Side-chain edits in a minibinder against a methyltransferase domain-containing protein

The target is a methyltransferase domain-containing protein from Actinomycetota.

Target sequence: MDAVNGQVRSTYDAVAADYARHFPGTGPEAALDLATIDHLLALLGPAPHVLDAGCGTGRMGRYLADRGARVTGVDLSSGMVAMARRDHPDIGWVVGTITDLPYDDGAFDAAMYWYSTIHSPDDDLPRIAAEARRVVRPEGLVLVAFQVGEAARDVGEGYRALGHDVRLTRFHRSLHRWSAVLEAAGLSEVARLQRAPMGEKDPQGFLLARRRD

Starting binder sequence: GKTTEFKLSSKDVEMTVVKDDDIGSIEITLREKPKKNFYKQVDKLVDEVFKNVKGPLAILVIGLTIVIIFAKKEYLEKVLSKVKEFAEEIEKSD

The two are predicted to dock like this:
């Protein structure tokens, strides 16, 4: 179960400082991408409790907090969490896994998976979706962002060029396959966005789903 | 602002074509949710539009409304063709 998670954790632990320096804010995001987060927040009303699941260095959690959310972040990488705590000390960050979230049932108004499921193989997706459903309250929301496609890619070469001996796989997925996984877990799609690349190599996809019960 | 180019209305589908200077957009709203094949037809529409439109493109689906935004007006007729196919499939299924 944890071989892929162990590889992801080790890679991000090794490169956390470089990552924080290259991506300090929302510079990589297109305006439409940020609009999906703004839509999530608008549906939730004032001061929602939002889980930033796979939070990395905390840049997107900061975006949420600056817009009035109470944010909790979780990431598998202790190096990433260390950067998030350093750069955003007003937000709670913990080390944990999105396949077994360290939170009670219904703890959050929403959970956001912003490019944080892209290293998880297909066999893990149902468990990730089940945990997302479990930790959001009834009628709570889940947002998932990812690269669109049908293939896996080795994305470790850039890190190897910096001297890190790692291999990292990114899984590209269609919106309909991801939406089916969410639906099977009891999270019904309420919105989607797919957009053409705007500097990326691939289309980008965004799914917003609601816990039905 | 935006200018409505035309409206197309059928039993189960209302389509409004909107144009803003250099941007084409098409908004499709279903009058009610089809019981069987809505999400399958949405997936097909998205795939067909992305296969046939180059350059800036976004497709947003919220509830029963689909918005297709594309920067090159030359694609308007091609996108309209795919939307009409979608509408026909929705009506056949109900």
């Amino acid at each position: 179960m944890d071989a892929v998670n162990g590889q992801v954790r080790s890679t991000y632990d090794a490169v956390a400082a470089d990552y924080a320096r290259h991506f300090p804010g929302t510079g990589p995001e297109a305006a439409l991408d940020l609009a999906t987060i703004d839509h999530l927040l608008a549906l939730l009303g004032p001061a929602p409790h939002v889980l930033d699941a796979g939070c990395g260095t905390g840049r997107m959690g900061r975006y949420l907090a600056d817009r009035g959310a109470r944010v909790t972040g979780v990431d598998l990488s202790s190096g990433m969490v260390a950067m998030a705590r350093r750069d955003h000390p007003d937000i709670g960050w913990v080390v944990g896994t999105i396949t077994d979230l360290p939170y009670d049932d219904g703890a959050f108004d929403a959970a956001m998976y912003w490019y944080s499921t892209i290293h998880s193989p297909d066999d893990d997706l149902p468990r990730i979706a089940a945990e997302a459903r479990r930790v959001v309250r009834p009628e709570g929301l889940v947002l998932v962002a990812f690269q669109v496609g049908e293939a896996a890619r080795d994305v470790g070469e850039g890190y190897r060029a910096l001297g890190h001996d790692v291999r990292l796989t990114r899984f590209h997925r269609s919106l309909h396959r991801w939406s089916a996984v969410l639906e099977a877990a009891g999270l019904s799609e309420v919105a989607r966005l797919q957009r053409a690349p705007m500097g990326e190599k691939d289309p980008q996809g965004f799914l917003l789903a609601r816990r039905r019960d | 602002g935006k200018t409505t180019e035309f409206k197309l209305s059928s039993k189960d589908v209302e389509m409004t074509v909107v144009k803003d200077d250099d941007i084409g957009s098409i908004e499709i709203t279903l009058r009610e949710k089809p019981k069987k094949n809505f999400y399958k037809q949405v997936d097909k529409l998205v795939d067909e539009v992305f296969k046939n439109v180059k350059g800036p493109l976004a497709i947003l689906v919220i509830g029963l409304t689909i918005v297709i935004i594309f920067a090159k007006k030359e694609y308007l007729e091609k996108v309209l063709s795919k939307v009409k196919e979608f509408a026909e499939e929705i009506e056949k299924s109900d």

All structures and binding outcomes described here are computed predictions rather than measurements.

The first trial applies D43E, V61A and I62E to the starting binder, and affinity probably sinks far below that of this parent. In the binder's first helix, D43 packs against target H176 and forms a salt bridge with target R192, whereas the longer E43 only grazes H176 and loses the bridge. In the binder's fourth strand, A61 keeps its backbone hydrogen bond and packing with R192, and E62 gains a hydrogen bond to target H39. The lost bridge is a plausible cause, though not an isolated one.

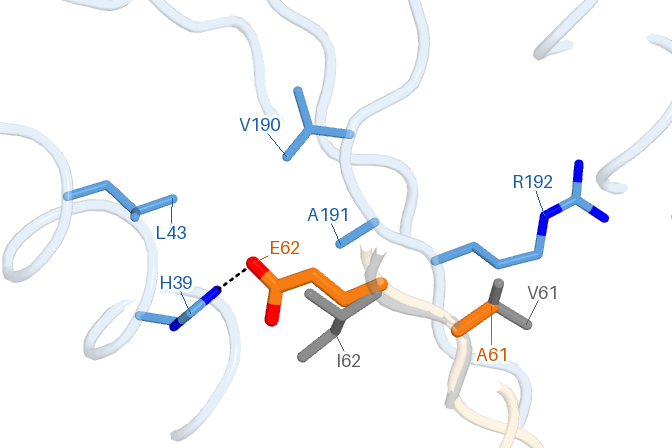
I62E and V61A near target H39, V190, A191 and R192, with old side chains gray, new ones orange and target residues blue. The close-ups each come from a single predicted structure, whose polar contacts are dashed; a bond that most other predictions lack is treated as absent in the text.

Y39L with V46E, both in the first helix, likely favors complex formation. L39 rests against target E189, which the tyrosine scarcely reached. E46 trades a glancing contact with target Q194 for a salt bridge to R192, and binder V42 now packs on that arginine too. Surrounding R192 with acidic and nonpolar groups may suit its charged tip and aliphatic stem, although the edits cannot be credited separately. This variant becomes the parent.

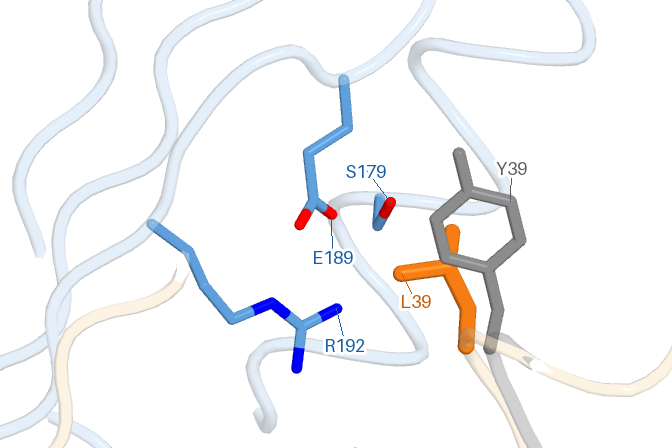
Y39L with target S179, E189 and R192.

Predicted binding after S9N and K72P is on par with that of the parent. These positions, in the binder's first and fifth strands, have no persistent target contact before or after, which may explain the tolerance. Neither edit is kept.

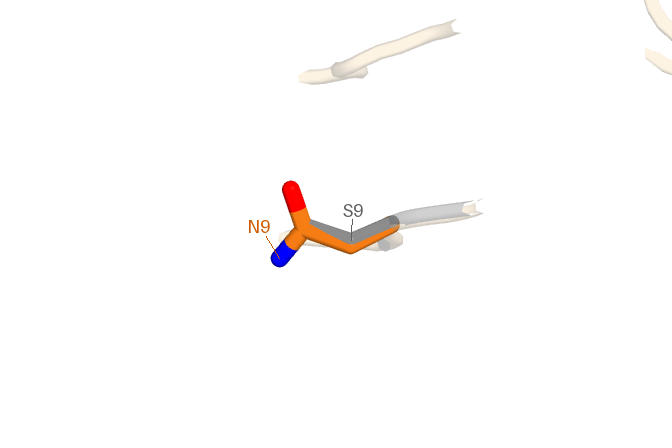
S9N, with the old binder laid onto the new pose and no target residue close enough to draw.

If G63D and I68V are applied, binding is expected to stay flat. Binder residue 63, in the loop after the fourth strand, hydrogen-bonds to target V190 through its backbone, which aspartate does as glycine did. Binder residue 68 makes no steady contact in either form, and the loss of packing between binder I62 and target H39 has little apparent cost. The parent is retained.

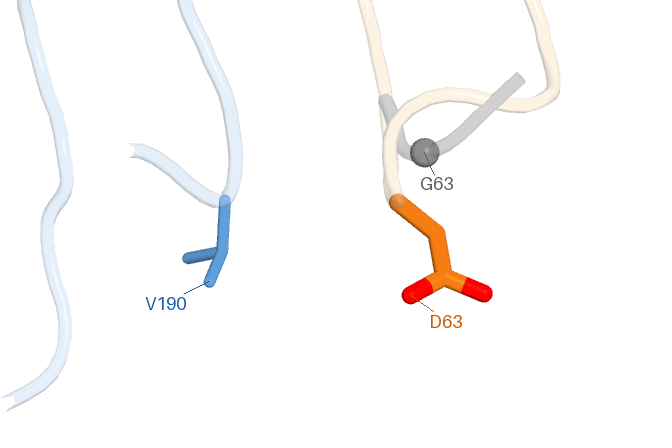
G63D beside target V190.

D43E with A58L is predicted to reduce affinity sharply relative to the parent. E43 packs on target H176 but again fails to bridge to R192. In the fourth strand, L58 reaches target L32 and L193 as well as R195, where alanine packed only on R195. Meanwhile binder L39, V42 and I62 lose their packing. Either the longer acid or the bulkier strand residue may unsettle the fit, and both are discarded.

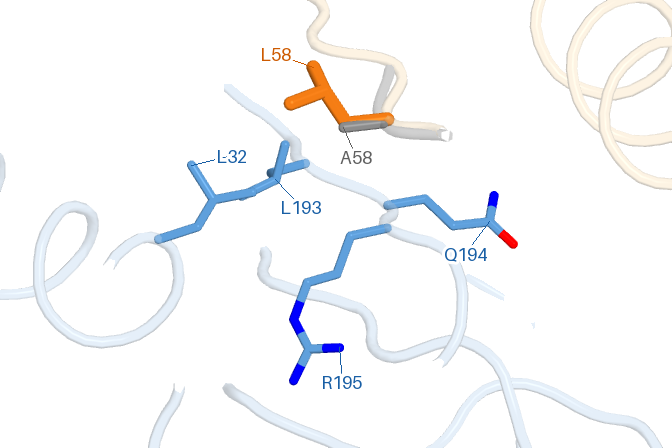
A58L among target L32, L193, Q194 and R195.

For F6L, G63D and L64K together, the computed verdict is a gain. Binder residue 6, in the first strand, stays clear of the target, and D63 preserves the backbone bond to target V190. K64 brushes target S188 and E189, where leucine had no steady contact. A lysine near that glutamate could be electrostatically favorable, but no salt bridge appears, and the contacts do not really explain the gain. All three edits pass into the new parent.

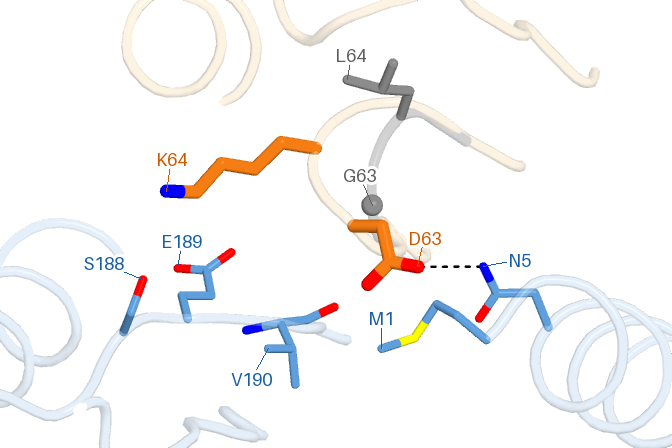
G63D and L64K near target M1, N5, S188, E189 and V190, with the old binder laid onto the new pose.

The affinity of the L39R, K73L and A87V variant probably falls well below the parent's. R39 gives up leucine's packing on target E189 and forms a salt bridge with target E183, but also brings its positive charge close to R192. Repulsion may outweigh the new pairing. The other edits, in the binder's second helix, make no steady target contact, though they could affect the fold. None is carried forward.

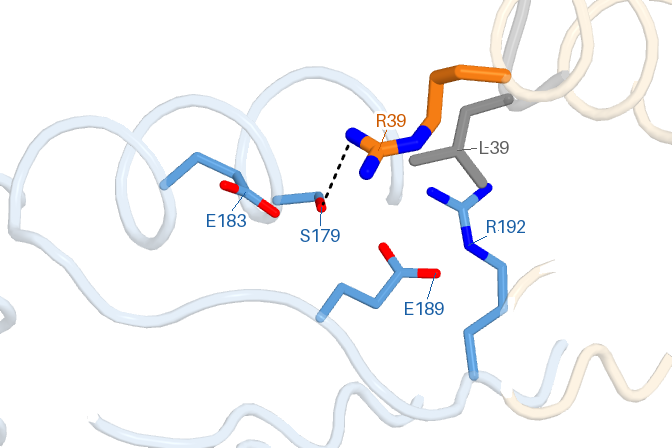
L39R with target S179, E183, E189 and R192.

D43Y, P56Y and F70M together likely disfavor complex formation strongly. Y43 still lies against target H176 but loses both aspartate's hydrogen bond to it and the bridge to R192. The binder's loop residue 56 moves from target Y19 and F23 to M198, and residue 70, in the fifth strand, moves from target Y12 and A16 to L32. Any of these exchanges could be costly, and the parent stands.

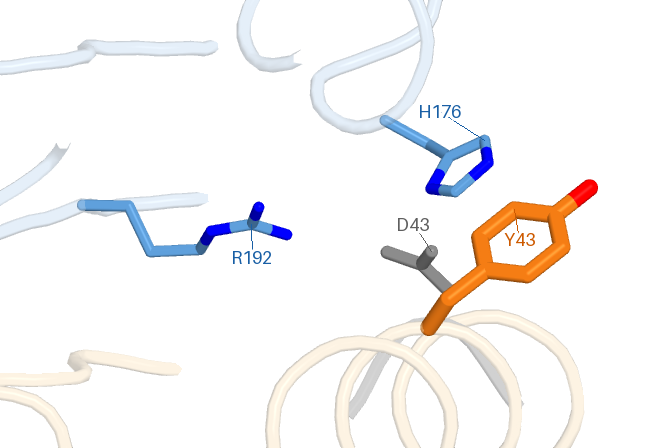
D43Y beside target H176 and R192.

Modelled binding after E46M, F50M and F70Y is far worse than that of the parent. M46 packs on target R192 and Q194 but has no charge for a salt bridge. At binder position 50, in the same helix, phenylalanine covered target Q194, R195 and A196, while methionine reaches only Q194. Y70 loses hold of target Y12 and A16, perhaps because its hydroxyl fits poorly there. The edits are rejected.

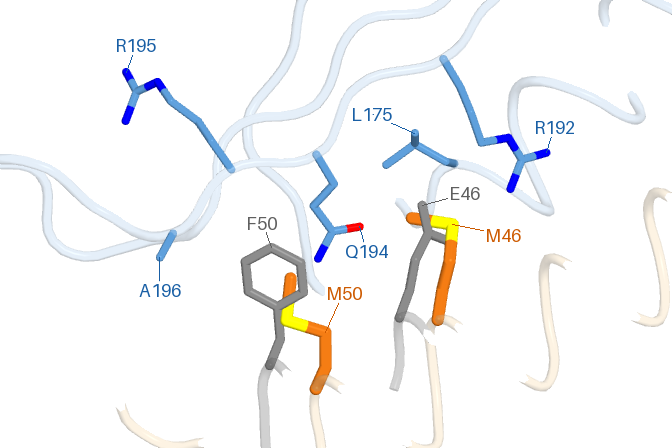
E46M and F50M near target L175, R192, Q194, R195 and A196.

With E27R and A58E applied, binding is expected to go down steeply. In the binder's third strand, R27 loses glutamate's faint contact with target R9 and now shares that residue's charge. E58 packs on target L32 and R195 without forming a salt bridge. Since leucine at 58 also accompanied a large predicted loss, the position may have little room, although neither replacement is tested alone. The parent is unchanged.

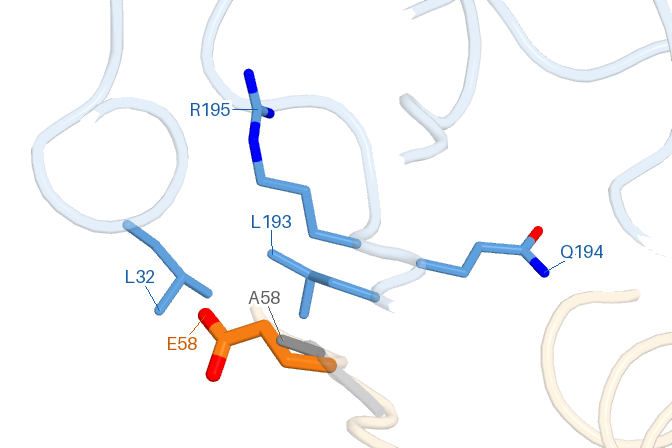
A58E among target L32, L193, Q194 and R195.

L39F with F50K, compared with the parent, is predicted to lower affinity greatly. F39 packs on target E189 as leucine did. K50 packs on and hydrogen-bonds to target Q194 but leaves R195 and A196, and the binder shifts on the target. As with methionine, a flexible chain seems a poor substitute for the broad ring at 50, though F39 may contribute. Both edits are dropped.

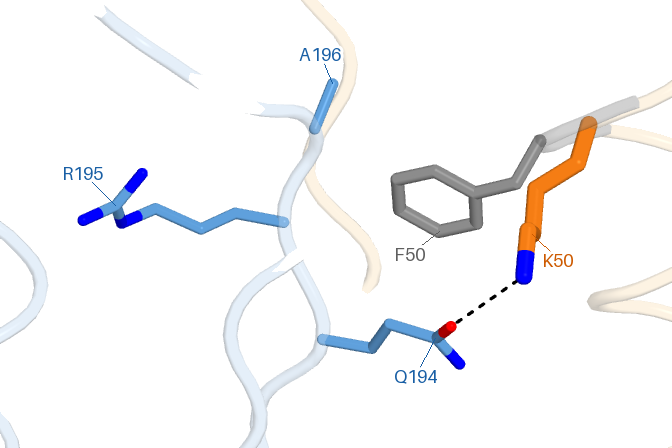
F50K with target Q194, R195 and A196.

The predicted verdict on L39K, V61Q and I66N is a large loss. K39 exchanges packing on target E189 for a hydrogen bond to S179. Q61 keeps its backbone bond to R192 but no longer packs on it, and N66, in the fifth strand, loses isoleucine's contact with target R9. Binder V42 also leaves R192, and D63 loses its bond to V190. Polar groups here appear not to replace nonpolar packing, and the parent is kept.

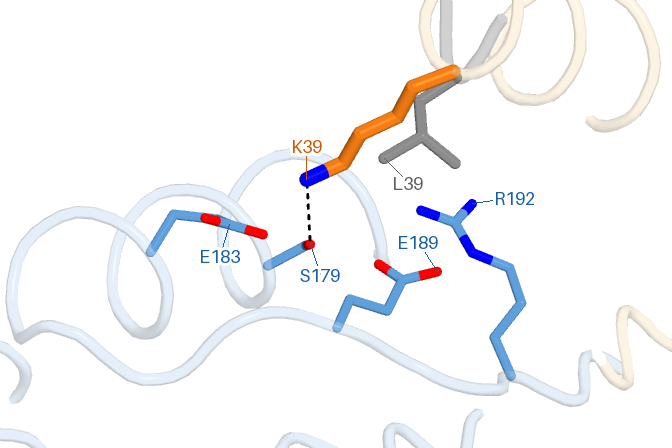
L39K with target S179, E183, E189 and R192.

The V42F and L57G variant's affinity probably drops below the parent's. F42 only skims target R192, against which valine packed. G57, in the fourth strand, retains the backbone bond to target A196 but loses that to Y19. The binder repositions, and its D43 parts from both H176 and R192. The larger ring may displace the helix, or glycine may loosen the strand. Neither edit is adopted.

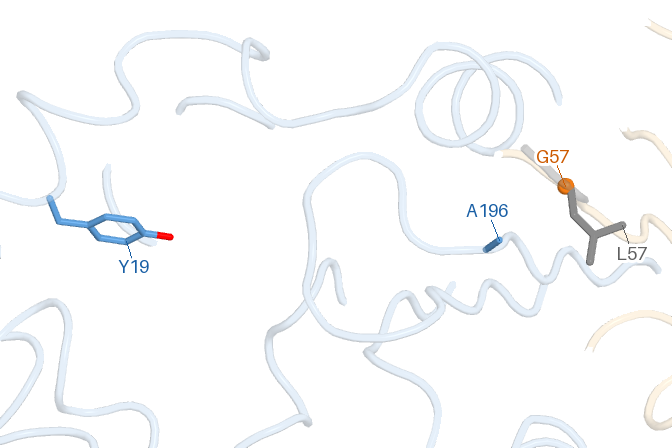
L57G near target Y19 and A196.

E46R with F70Y likely works heavily against complex formation. R46 packs on target Q194, but puts a positive charge beside R192 in place of a salt bridge. Y70 again loses contact with target Y12 and A16. The pose changes, separating binder V42 from R192 and D43 from H176. Charge repulsion is a reasonable inference, although F70Y also featured in an earlier predicted loss. The parent remains.

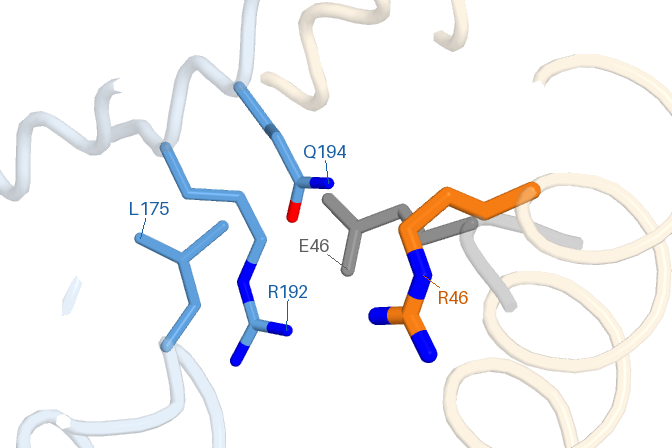
E46R with target L175, R192 and Q194.

After E46Y, L57Y and L60M, computed binding is much weaker than the parent's. Y46 lies on target Q194 without bridging to R192. Y57 adds packing on target A196 but, like glycine, loses the backbone bond to Y19. M60, further along the strand, keeps target L193 and loses Y12. Binder V42 and F50 also shed packing, so the damage appears spread across helix and strand. The edits are set aside.

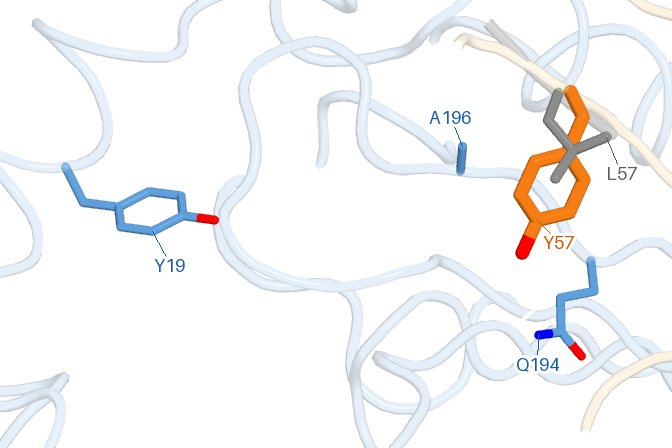
L57Y near target Y19, Q194 and A196.

If E27L, I59V and V61N are applied, binding is predicted to go down. L27 loses the slight contact with target R9. V59 and N61 maintain their backbone bonds to target Q194 and R192, but asparagine, like glutamine before it, does not pack on R192. Intact strand pairing thus seems insufficient to preserve predicted affinity, and the parent is retained.

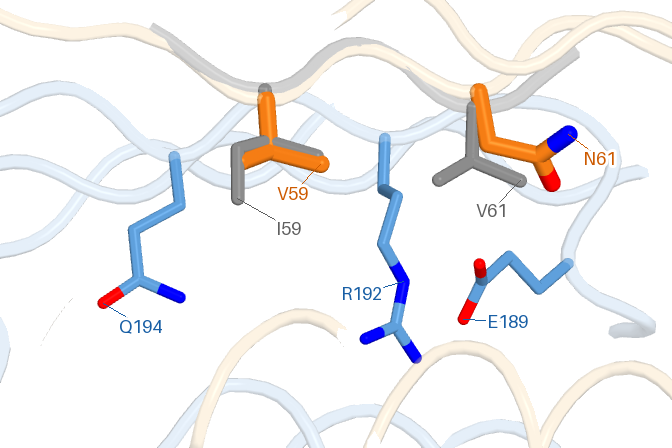
V61N and I59V with target E189, R192 and Q194.

E46K, I68V and F70P are predicted to reduce affinity severely relative to the parent. No reliable bound arrangement emerges, so new contacts cannot be described. Lysine would replace an acidic partner of target R192 with a like charge, and proline would remove the ring lying on target Y12 and A16 and could distort the binder's fifth strand. I68V appeared earlier in a neutral pair, making it the least likely cause. These edits are not kept.

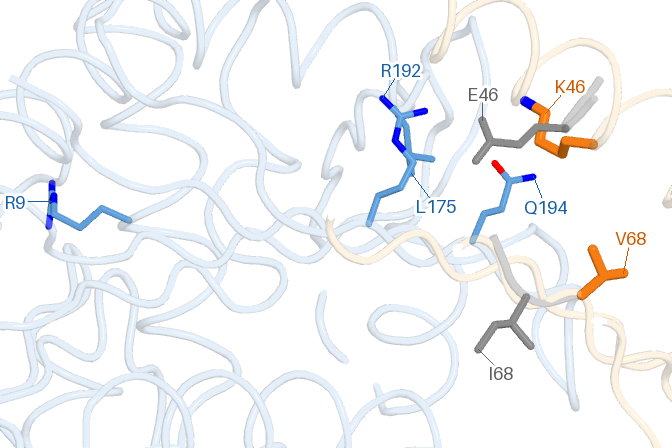
E46K and I68V with target R9, L175, R192 and Q194.

The best design overall comes from the sixth trial and carries F6L, Y39L, V46E, G63D and L64K. Its predicted binding is far better than the starting binder's, and its interface is modelled with confidence.

Final binder sequence: GKTTELKLSSKDVEMTVVKDDDIGSIEITLREKPKKNFLKQVDKLEDEVFKNVKGPLAILVIDKTIVIIFAKKEYLEKVLSKVKEFAEEIEKSD

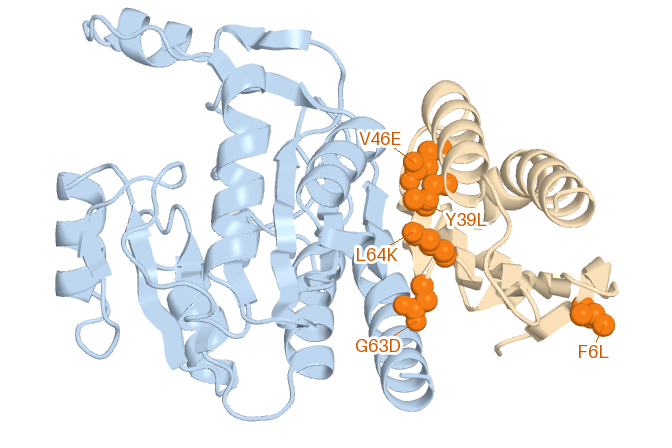
The final complex, with the target pale blue, the binder pale orange and side chains that differ from the start as orange spheres.

The predictions favor a binder that pairs its backbone along the target's strand edge, with binder residues 57, 59, 61 and 63 bonding to target A196, Q194, R192 and V190. Around target R192 they favor acidic side chains, specifically aspartate at 43, which also engages H176, and glutamate at 46, supported by valines at 42 and 61. Nonpolar packing completes the interface: binder L39 on target E189, F50 on Q194 through A196, a small A58 on R195, and L60 on L193 and Y12. Binder I23, P56, I66 and F70 extend this cover to target A20, Y19 and F23, R9, and Y12 and A16, respectively.

Because every trial combines edits, these preferences remain inferences. The predictions argue against positive charge at binder positions 39 and 46, longer side chains at 43 and 58, polar replacements at 61 and 66, and exchanging L57 or the phenylalanines at 50 and 70. They give little reason to accept a new hydrogen bond or extra packing at the expense of the contacts around target R192.